# A minibinder for the strand edges of a Streptomyces DUF5110 protein

The binder covered two exposed β-strand edges of a DUF5110 domain-containing protein from Streptomyces. The strands offered backbone groups for hydrogen bonding, along with a patch of leucines, and a pair of arginines lay to one side. All structures and binding effects here came from model predictions, and experiments might show otherwise.

Target sequence: MPGDARGEQGGLTLTVAAGGSGTLSLYDDDGSSTVSKRATTVRARYCEQASSGRLTIGAARGTFVGQADRRQWTVRFLGVRQAPKAVTASGRPLPASAWSWDGDRHTLRVTLPARSTQEAVTMSWRSA

Starting binder, 79 residues: MRIRFRLRVLEYDPARRRAVAEIILEVDGRRRRMENDDVAPRPYTEEQVRRILREDADPNSAHLLPPASFSDFDIELDV

Predicted starting complex, target first:
Amino acid sequence: MPGDARGEQGGLTLTVAAGGSGTLSLYDDDGSSTVSKRATTVRARYCEQASSGRLTIGAARGTFVGQADRRQWTVRFLGVRQAPKAVTASGRPLPASAWSWDGDRHTLRVTLPARSTQEAVTMSWRSA
Amino acid sequence: MRIRFRLRVLEYDPARRRAVAEIILEVDGRRRRMENDDVAPRPYTEEQVRRILREDADPNSAHLLPPASFSDFDIELDV
Repeated sequence: MPGDARGEQGGLTLTVAAGGSGTLSLYDDDGSSTVSKRATTVRARYCEQASSGRLTIGAARGTFVGQADRRQWTVRFLGVRQAPKAVTASGRPLPASAWSWDGDRHTLRVTLPARSTQEAVTMSWRSA
Repeated sequence: MRIRFRLRVLEYDPARRRAVAEIILEVDGRRRRMENDDVAPRPYTEEQVRRILREDADPNSAHLLPPASFSDFDIELDV
């Protein structure tokens, strides 16, 4: 049925090594022992400046049976050396409850709102 | 939860310090394939990667990790 009746809660956690730039292509399929299945591709791009970082997670391309229609991303940045002052997604500040910074491990964890897998999302963090 | 993390360095340009790696992550039998393209590498050790995998022990994990020491990894954990 429509809306949230799908029941899928397939969140993914993306771990990003801060301190540099890079791209990721993530290939996903149904994981079954059956071969010759179709897959989806998501590309993510991370860029960083002196006191900020920007991550874009692209829309899923391709299809497979059982693929998620909605996705909640959690992003874990390793090596964020100072507490962020702001974290935004889709041009809007995220509430403080959506992110946390572990000062002992220099890890920033961000939970993004669930969204259609056909939509790209851009987030950023900024320190000081 | 059973994790297998396999990383294979496909290309490394030491003059430009850029790498391309293929990563296959299995979590409780679900396989995800990733490619890290055009990444600025970080010298992660196997122990550091094991710690990252334990701390992010989630059946729905994906990783953008630069290759450490520019060697292949084949790590298996039971968390």

At the start, binder strand 3 paired with the target's backbone at T23, S25 and Y27, while binder strand 4 paired with target T13 and T15. Binder M34, A62 and L64 lay against the leucine patch, and helix 1 faced target R76, L78 and R105. Each design was made from, and compared with, the best one so far, called the template.

## Helix 1 and the paired strands

The first design carried the helix 1 swap E55Y and scored far below the template. Binder E55 had formed salt bridges with target R76 and R105, whereas the tyrosine design could not be placed on the target with confidence. Removing a negative charge beside two arginines was a plausible cause, although the bulk of the ring may also have mattered.

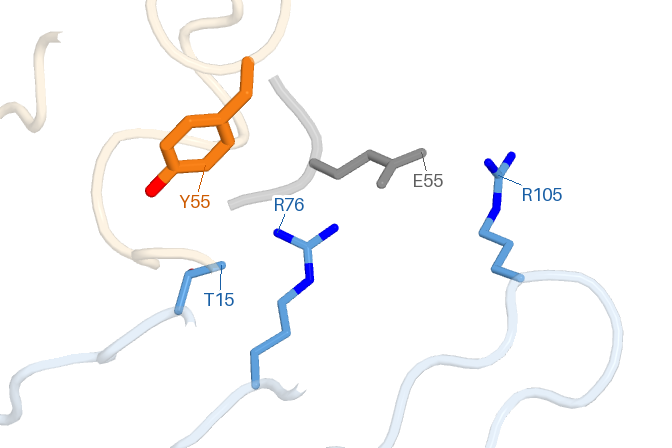
E55Y laid onto the template's pose near target T15, R76 and R105, with the old side chain in gray, the new one in orange and target residues in blue. Throughout, dashed lines are the polar contacts of just the one model drawn; the text counts only contacts that most of the models share.

E35D in strand 3, together with N60L in the loop before strand 4, was predicted to impair binding severely. Binder E35 had paired with the backbone of target S25 and rested against Y27, while binder N60 had paired with T13 and touched L12. No reliable pose remained. Aspartate is shorter than glutamate and less suited to strands, and leucine lacks asparagine's ability to stabilize turns, so either swap could have upset the pairing.

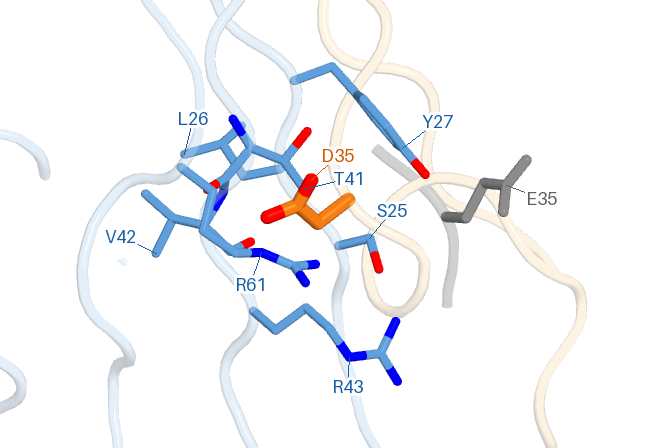
E35D laid onto the template's pose, with nearby target residues including S25, L26 and Y27.

With A40K, at the end of strand 3, the design scored below the template. Alanine and lysine alike only grazed target G20 and S21. The longer, charged side chain found no new partner, but the contacts did not reveal why it did worse.

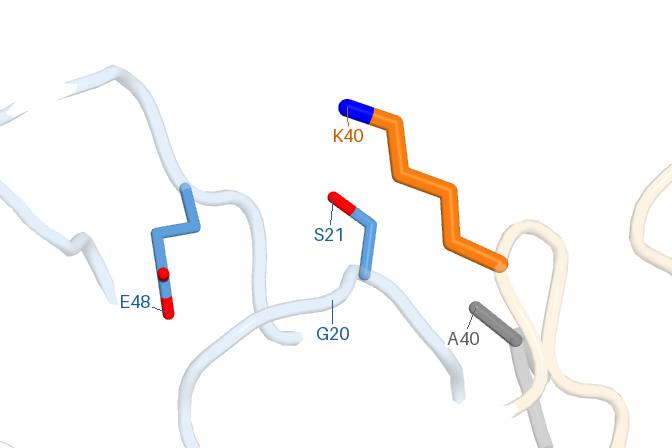
A40K beside target G20, S21 and E48.

Combining D37E with A62W left predicted binding about where it was. Binder residue 37 kept its backbone bond to target T23. The tryptophan in strand 4 preserved alanine's pairing with target T13 and T15 and its contact with L26, and also reached L12, while binder N36 settled against target L24. Position 62 evidently had room for a large ring, though this pair gained nothing overall.

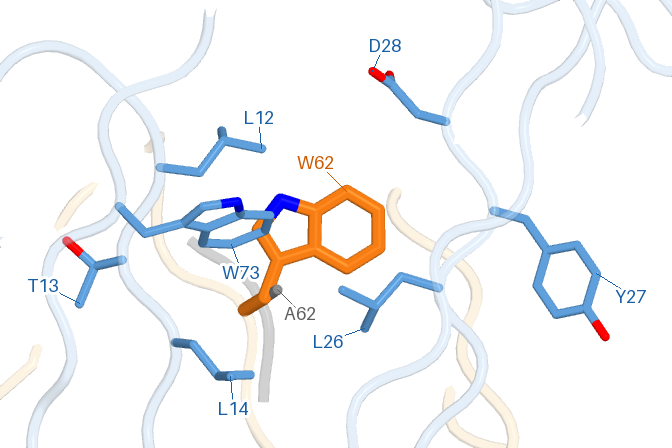
A62W among target L12, L14, L26 and W73.

D37E alone also scored level with the template. The bond to target T23 ran through the backbone, which aspartate and glutamate could supply equally, and a new hydrogen bond from binder H63 to target T15 brought no evident benefit. This suggested that A62W had been roughly neutral in the previous design too.

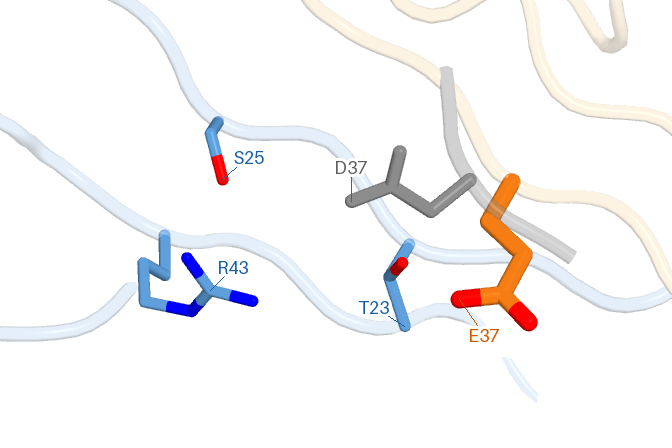
D37E near target T23, S25 and R43.

The neighboring swap, N36D, was predicted to destabilize the complex greatly. Binder N36 had made only marginal contact with target T23 and L24, yet with aspartate the binder's placement became uncertain. The two side chains are nearly the same shape, so the likely problem was the new charge, which would be costly to shield from water near the target's leucines.

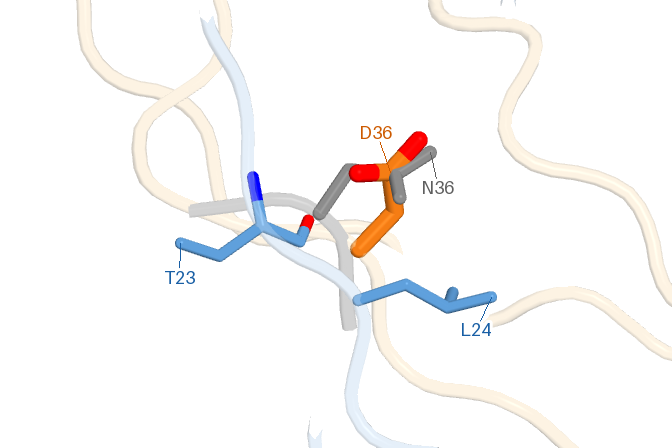
N36D next to target T23 and L24.

## The binder's loops and the end of strand 3

G29N, in a binder loop, was predicted to impair binding. Neither residue had a lasting contact with the target, and the design lost ground despite a new backbone bond between binder L64 and target A17. Glycine may have suited the shape of this turn, but the interface itself offered no explanation.

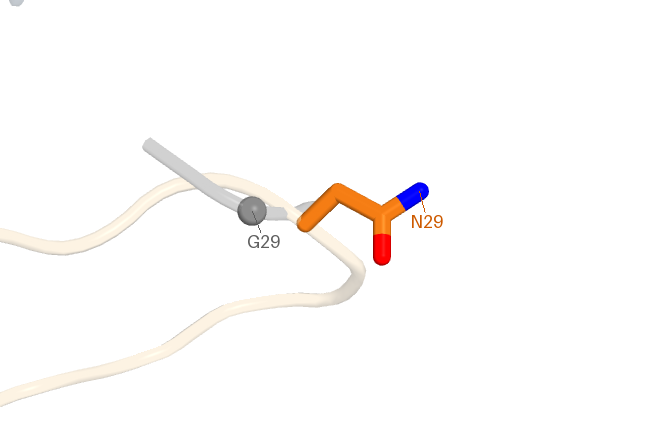
G29N, with no target residue close enough to be drawn.

A design with both A40S and I52M fell below the template. Serine brushed only target S21, where alanine had also brushed G20, and methionine in helix 1 lay against target L78 just as isoleucine had. These small differences did not identify the responsible swap. Both designs that replaced A40 had lost ground, but a cost from the more flexible methionine was equally possible.

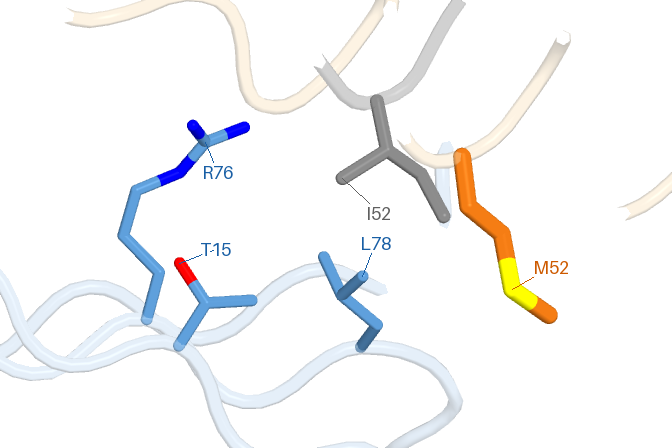
I52M near target T15, R76 and L78.

Next came D38F in strand 3, which was predicted to improve binding. The aspartate had barely reached target S21, G22 and T23, whereas the phenylalanine lay across A17, G20, S21 and G22. Glycine and alanine leave the backbone exposed, and a flat ring probably covered that shallow surface better than a small charged group could. Binder L64 also gained a backbone bond to target A17, while binder R42 lost its hydrogen bond to the backbone of target A18. This design became the template.

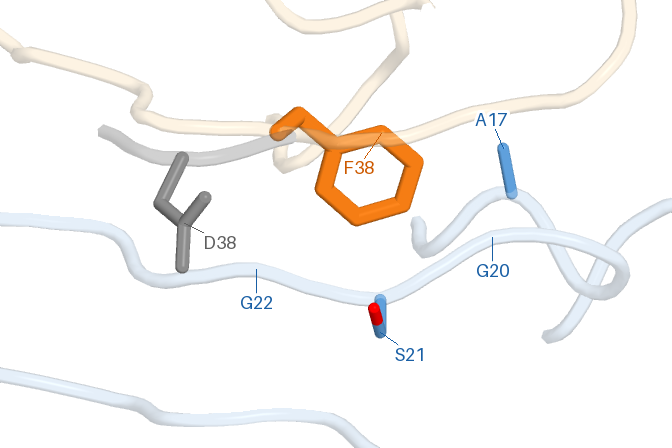
D38F against target A17, G20, S21 and G22.

## The arginine patch and the middle of the interface

On the F38 template, the helix 1 swap D56H made no appreciable difference to predicted binding. Here binder D56 had both leaned on target R76 and formed a salt bridge with it. Histidine kept the contact but gave up the bridge, which suggested that a negative charge was dispensable at this position. The template kept D56.

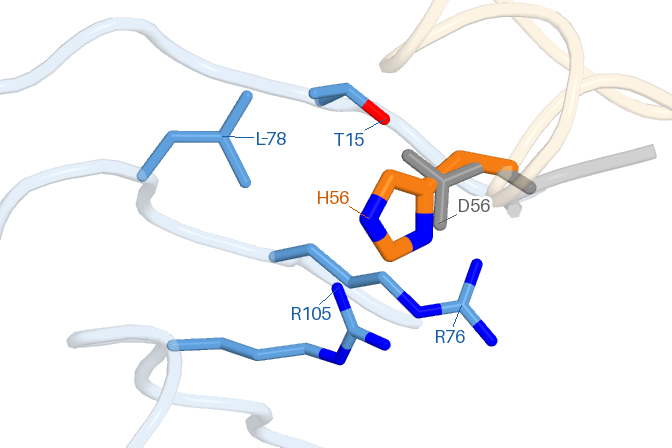
D56H near target T15, R76, L78 and R105.

V39R likewise scored about the same as the template. Both residues made a backbone hydrogen bond to target S21, and the arginine side chain added no contact, while binder D56 stopped packing against target R76. Like position 37, this strand 3 position seemed to contribute mainly through its backbone.

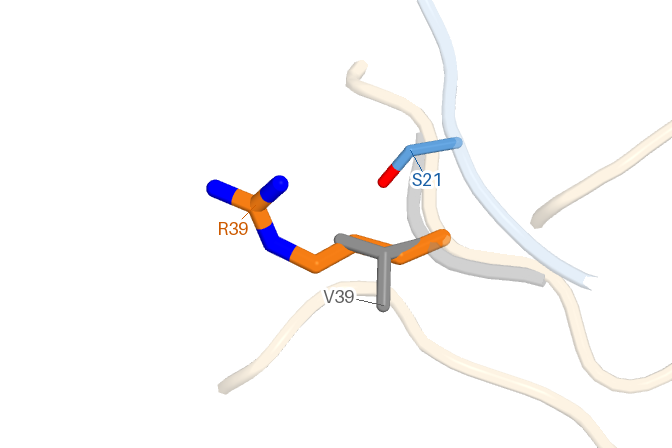
V39R beside target S21.

The predicted stability of the complex was essentially unchanged by M34F. Phenylalanine covered target L24 and L26, as methionine had. Binder R32 and A62 both lost contact with L26, and binder D56 gained a hydrogen bond to target T15. The ring may simply have taken over surface that its neighbors had already covered, and M34 was retained.

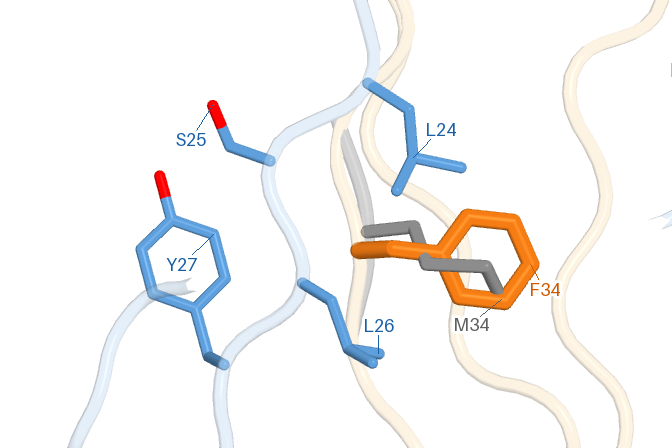
M34F with target L24, S25, L26 and Y27.

## Strand 4 and the surrounding contacts

The design with H63F in strand 4 scored above the template. Histidine and phenylalanine both rested on target T15, and the only added contact was between binder L64 and target G22. A nonpolar ring may have suited the threonine's methyl group better, and phenylalanine's preference for strands may have helped seat this segment. F63 joined F38 in the new template.

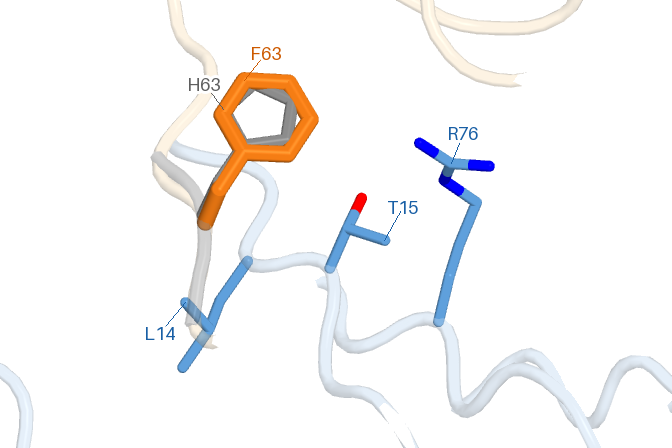
H63F near target L14, T15 and R76.

Two residues along, L65V was predicted to destabilize the complex. Both side chains touched target A17, so the contact pattern did not account for the loss. Valine is shorter and branches closer to the backbone, and it may have filled the space less completely.

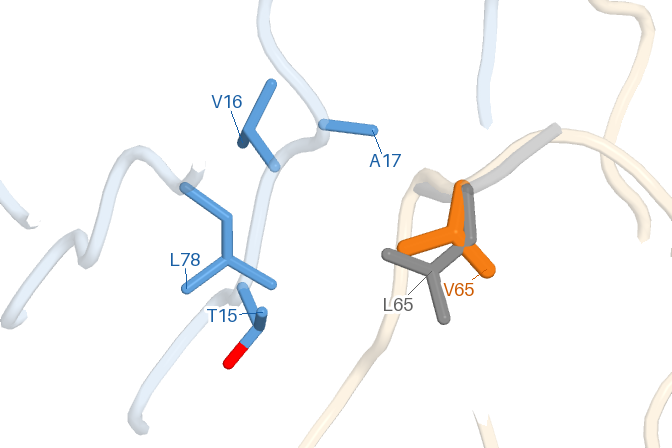
L65V with target T15, V16, A17 and L78.

N60E neither improved nor impaired predicted binding to any clear degree. Glutamate preserved the binder's backbone bond to target T13 and its contact with L12. Asparagine was therefore not essential in this loop, although the result did not settle how leucine had behaved in the earlier pair with E35D.

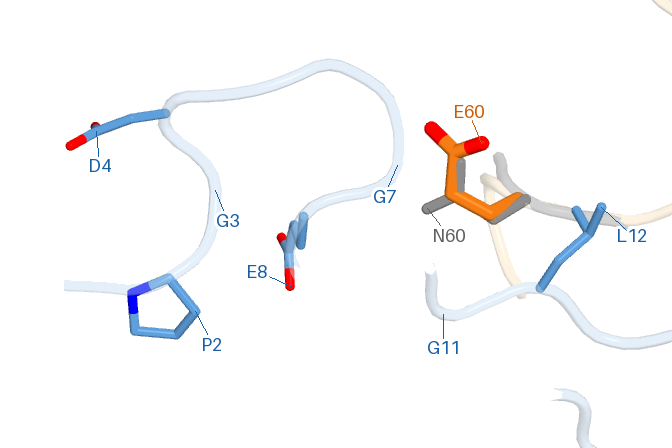
N60E near target G11, L12 and residues of the target's N-terminal segment.

Making F38Q and E55P together put the design far below the template. Glutamine touched only target G22, giving up the ring's contacts with A17, G20 and S21. In this template binder E55 was only just in contact with target R105, and the same was true of proline. The lost aromatic cover fitted the earlier gain from D38F, but proline lacks a backbone NH and could also have distorted helix 1, so the loss could not be assigned to one swap.

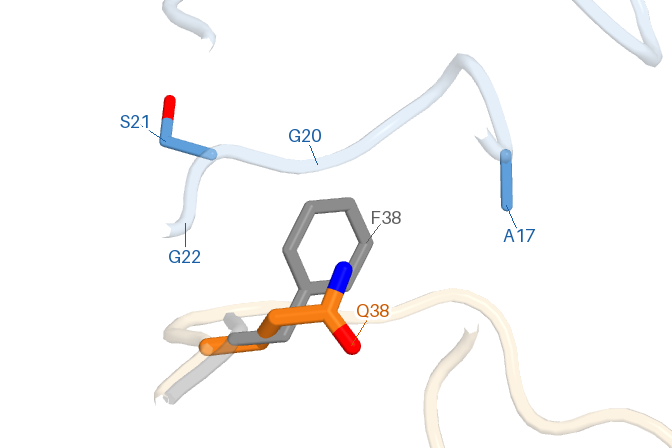
F38Q beside target A17, G20, S21 and G22.

D56H paired with A62V was predicted to stabilize the complex. Histidine replaced the salt bridge to target R76 with a hydrogen bond and stayed packed against that arginine. Valine kept the backbone pairing with target T13 and T15, and where alanine had touched only L26, it reached L12, L14, L24, L26 and W73. Binder R32 lost its contact with L26.

Since D56H alone had been neutral on an earlier template, valine was the likelier source of the gain, although it was never tried alone. Its compact, branched side chain may have fitted into the hydrophobic patch in a way that tryptophan, which had reached only L12 and L26, could not. Both swaps were kept.

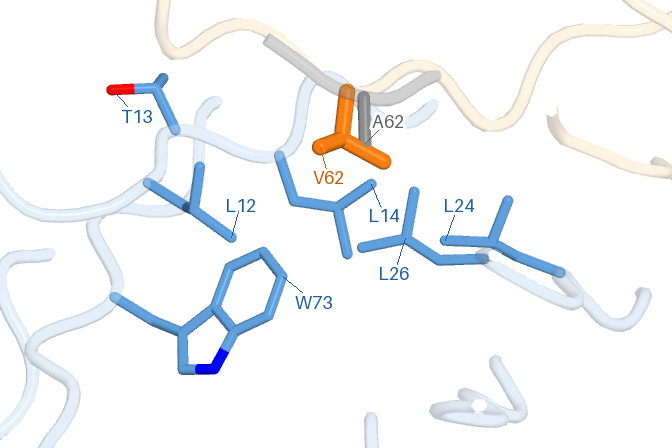
A62V among target L12, T13, L14, L24, L26 and W73.

## The complete interface

That design was the best overall. It carried D38F, D56H, A62V and H63F, scored far above the starting binder and had a confidently predicted interface.

Final binder: MRIRFRLRVLEYDPARRRAVAEIILEVDGRRRRMENDFVAPRPYTEEQVRRILREHADPNSVFLLPPASFSDFDIELDV

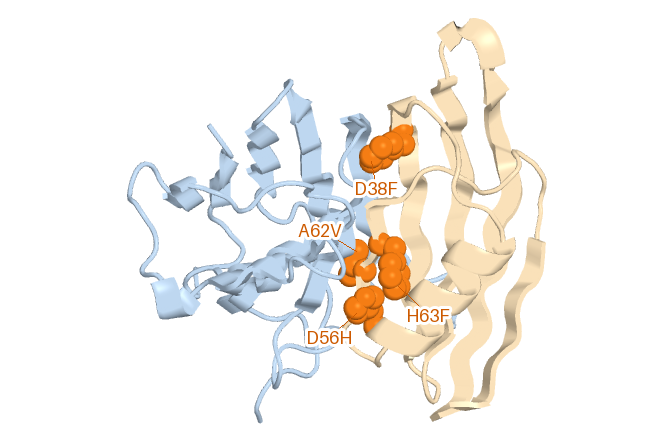
The final complex, with the target in pale blue, the binder in pale orange and the side chains that differ from the start as orange spheres.

## What the target wants from a binder

The predictions favored a binder that paired with both strand edges. Binder residues 33, 35, 37 and 39 bonded to the backbone of target Y27, S25, T23 and S21, while residues 60, 62 and 64 bonded to target T13, T15 and A17. The side chains at 37, 39 and 60 each tolerated a charged replacement without benefiting from it.

Around that framework, the predictions favored nonpolar side chains matched to the local shape: a flat aromatic at 38 over the target's A17 to G22 turn, phenylalanine at 63 on T15, and probably a compact branched residue at 62 against the leucines and W73. Leucine was preferred to valine at 65, and methionine or phenylalanine served at 34. Binder L64 also made broad contact, but was never varied. Facing the target's arginines, glutamate at 55 was the safest choice and formed a salt bridge with R105 in the final design, while 56 accepted aspartate or histidine.

The swaps to avoid were chiefly tyrosine at 55, aspartate at 36, and the pairs E35D with N60L and F38Q with E55P. The predictions also favored keeping G29 and A40, and gave no reason to replace I52. Extra bulk where the target was already covered, as at 34, brought no predicted gain.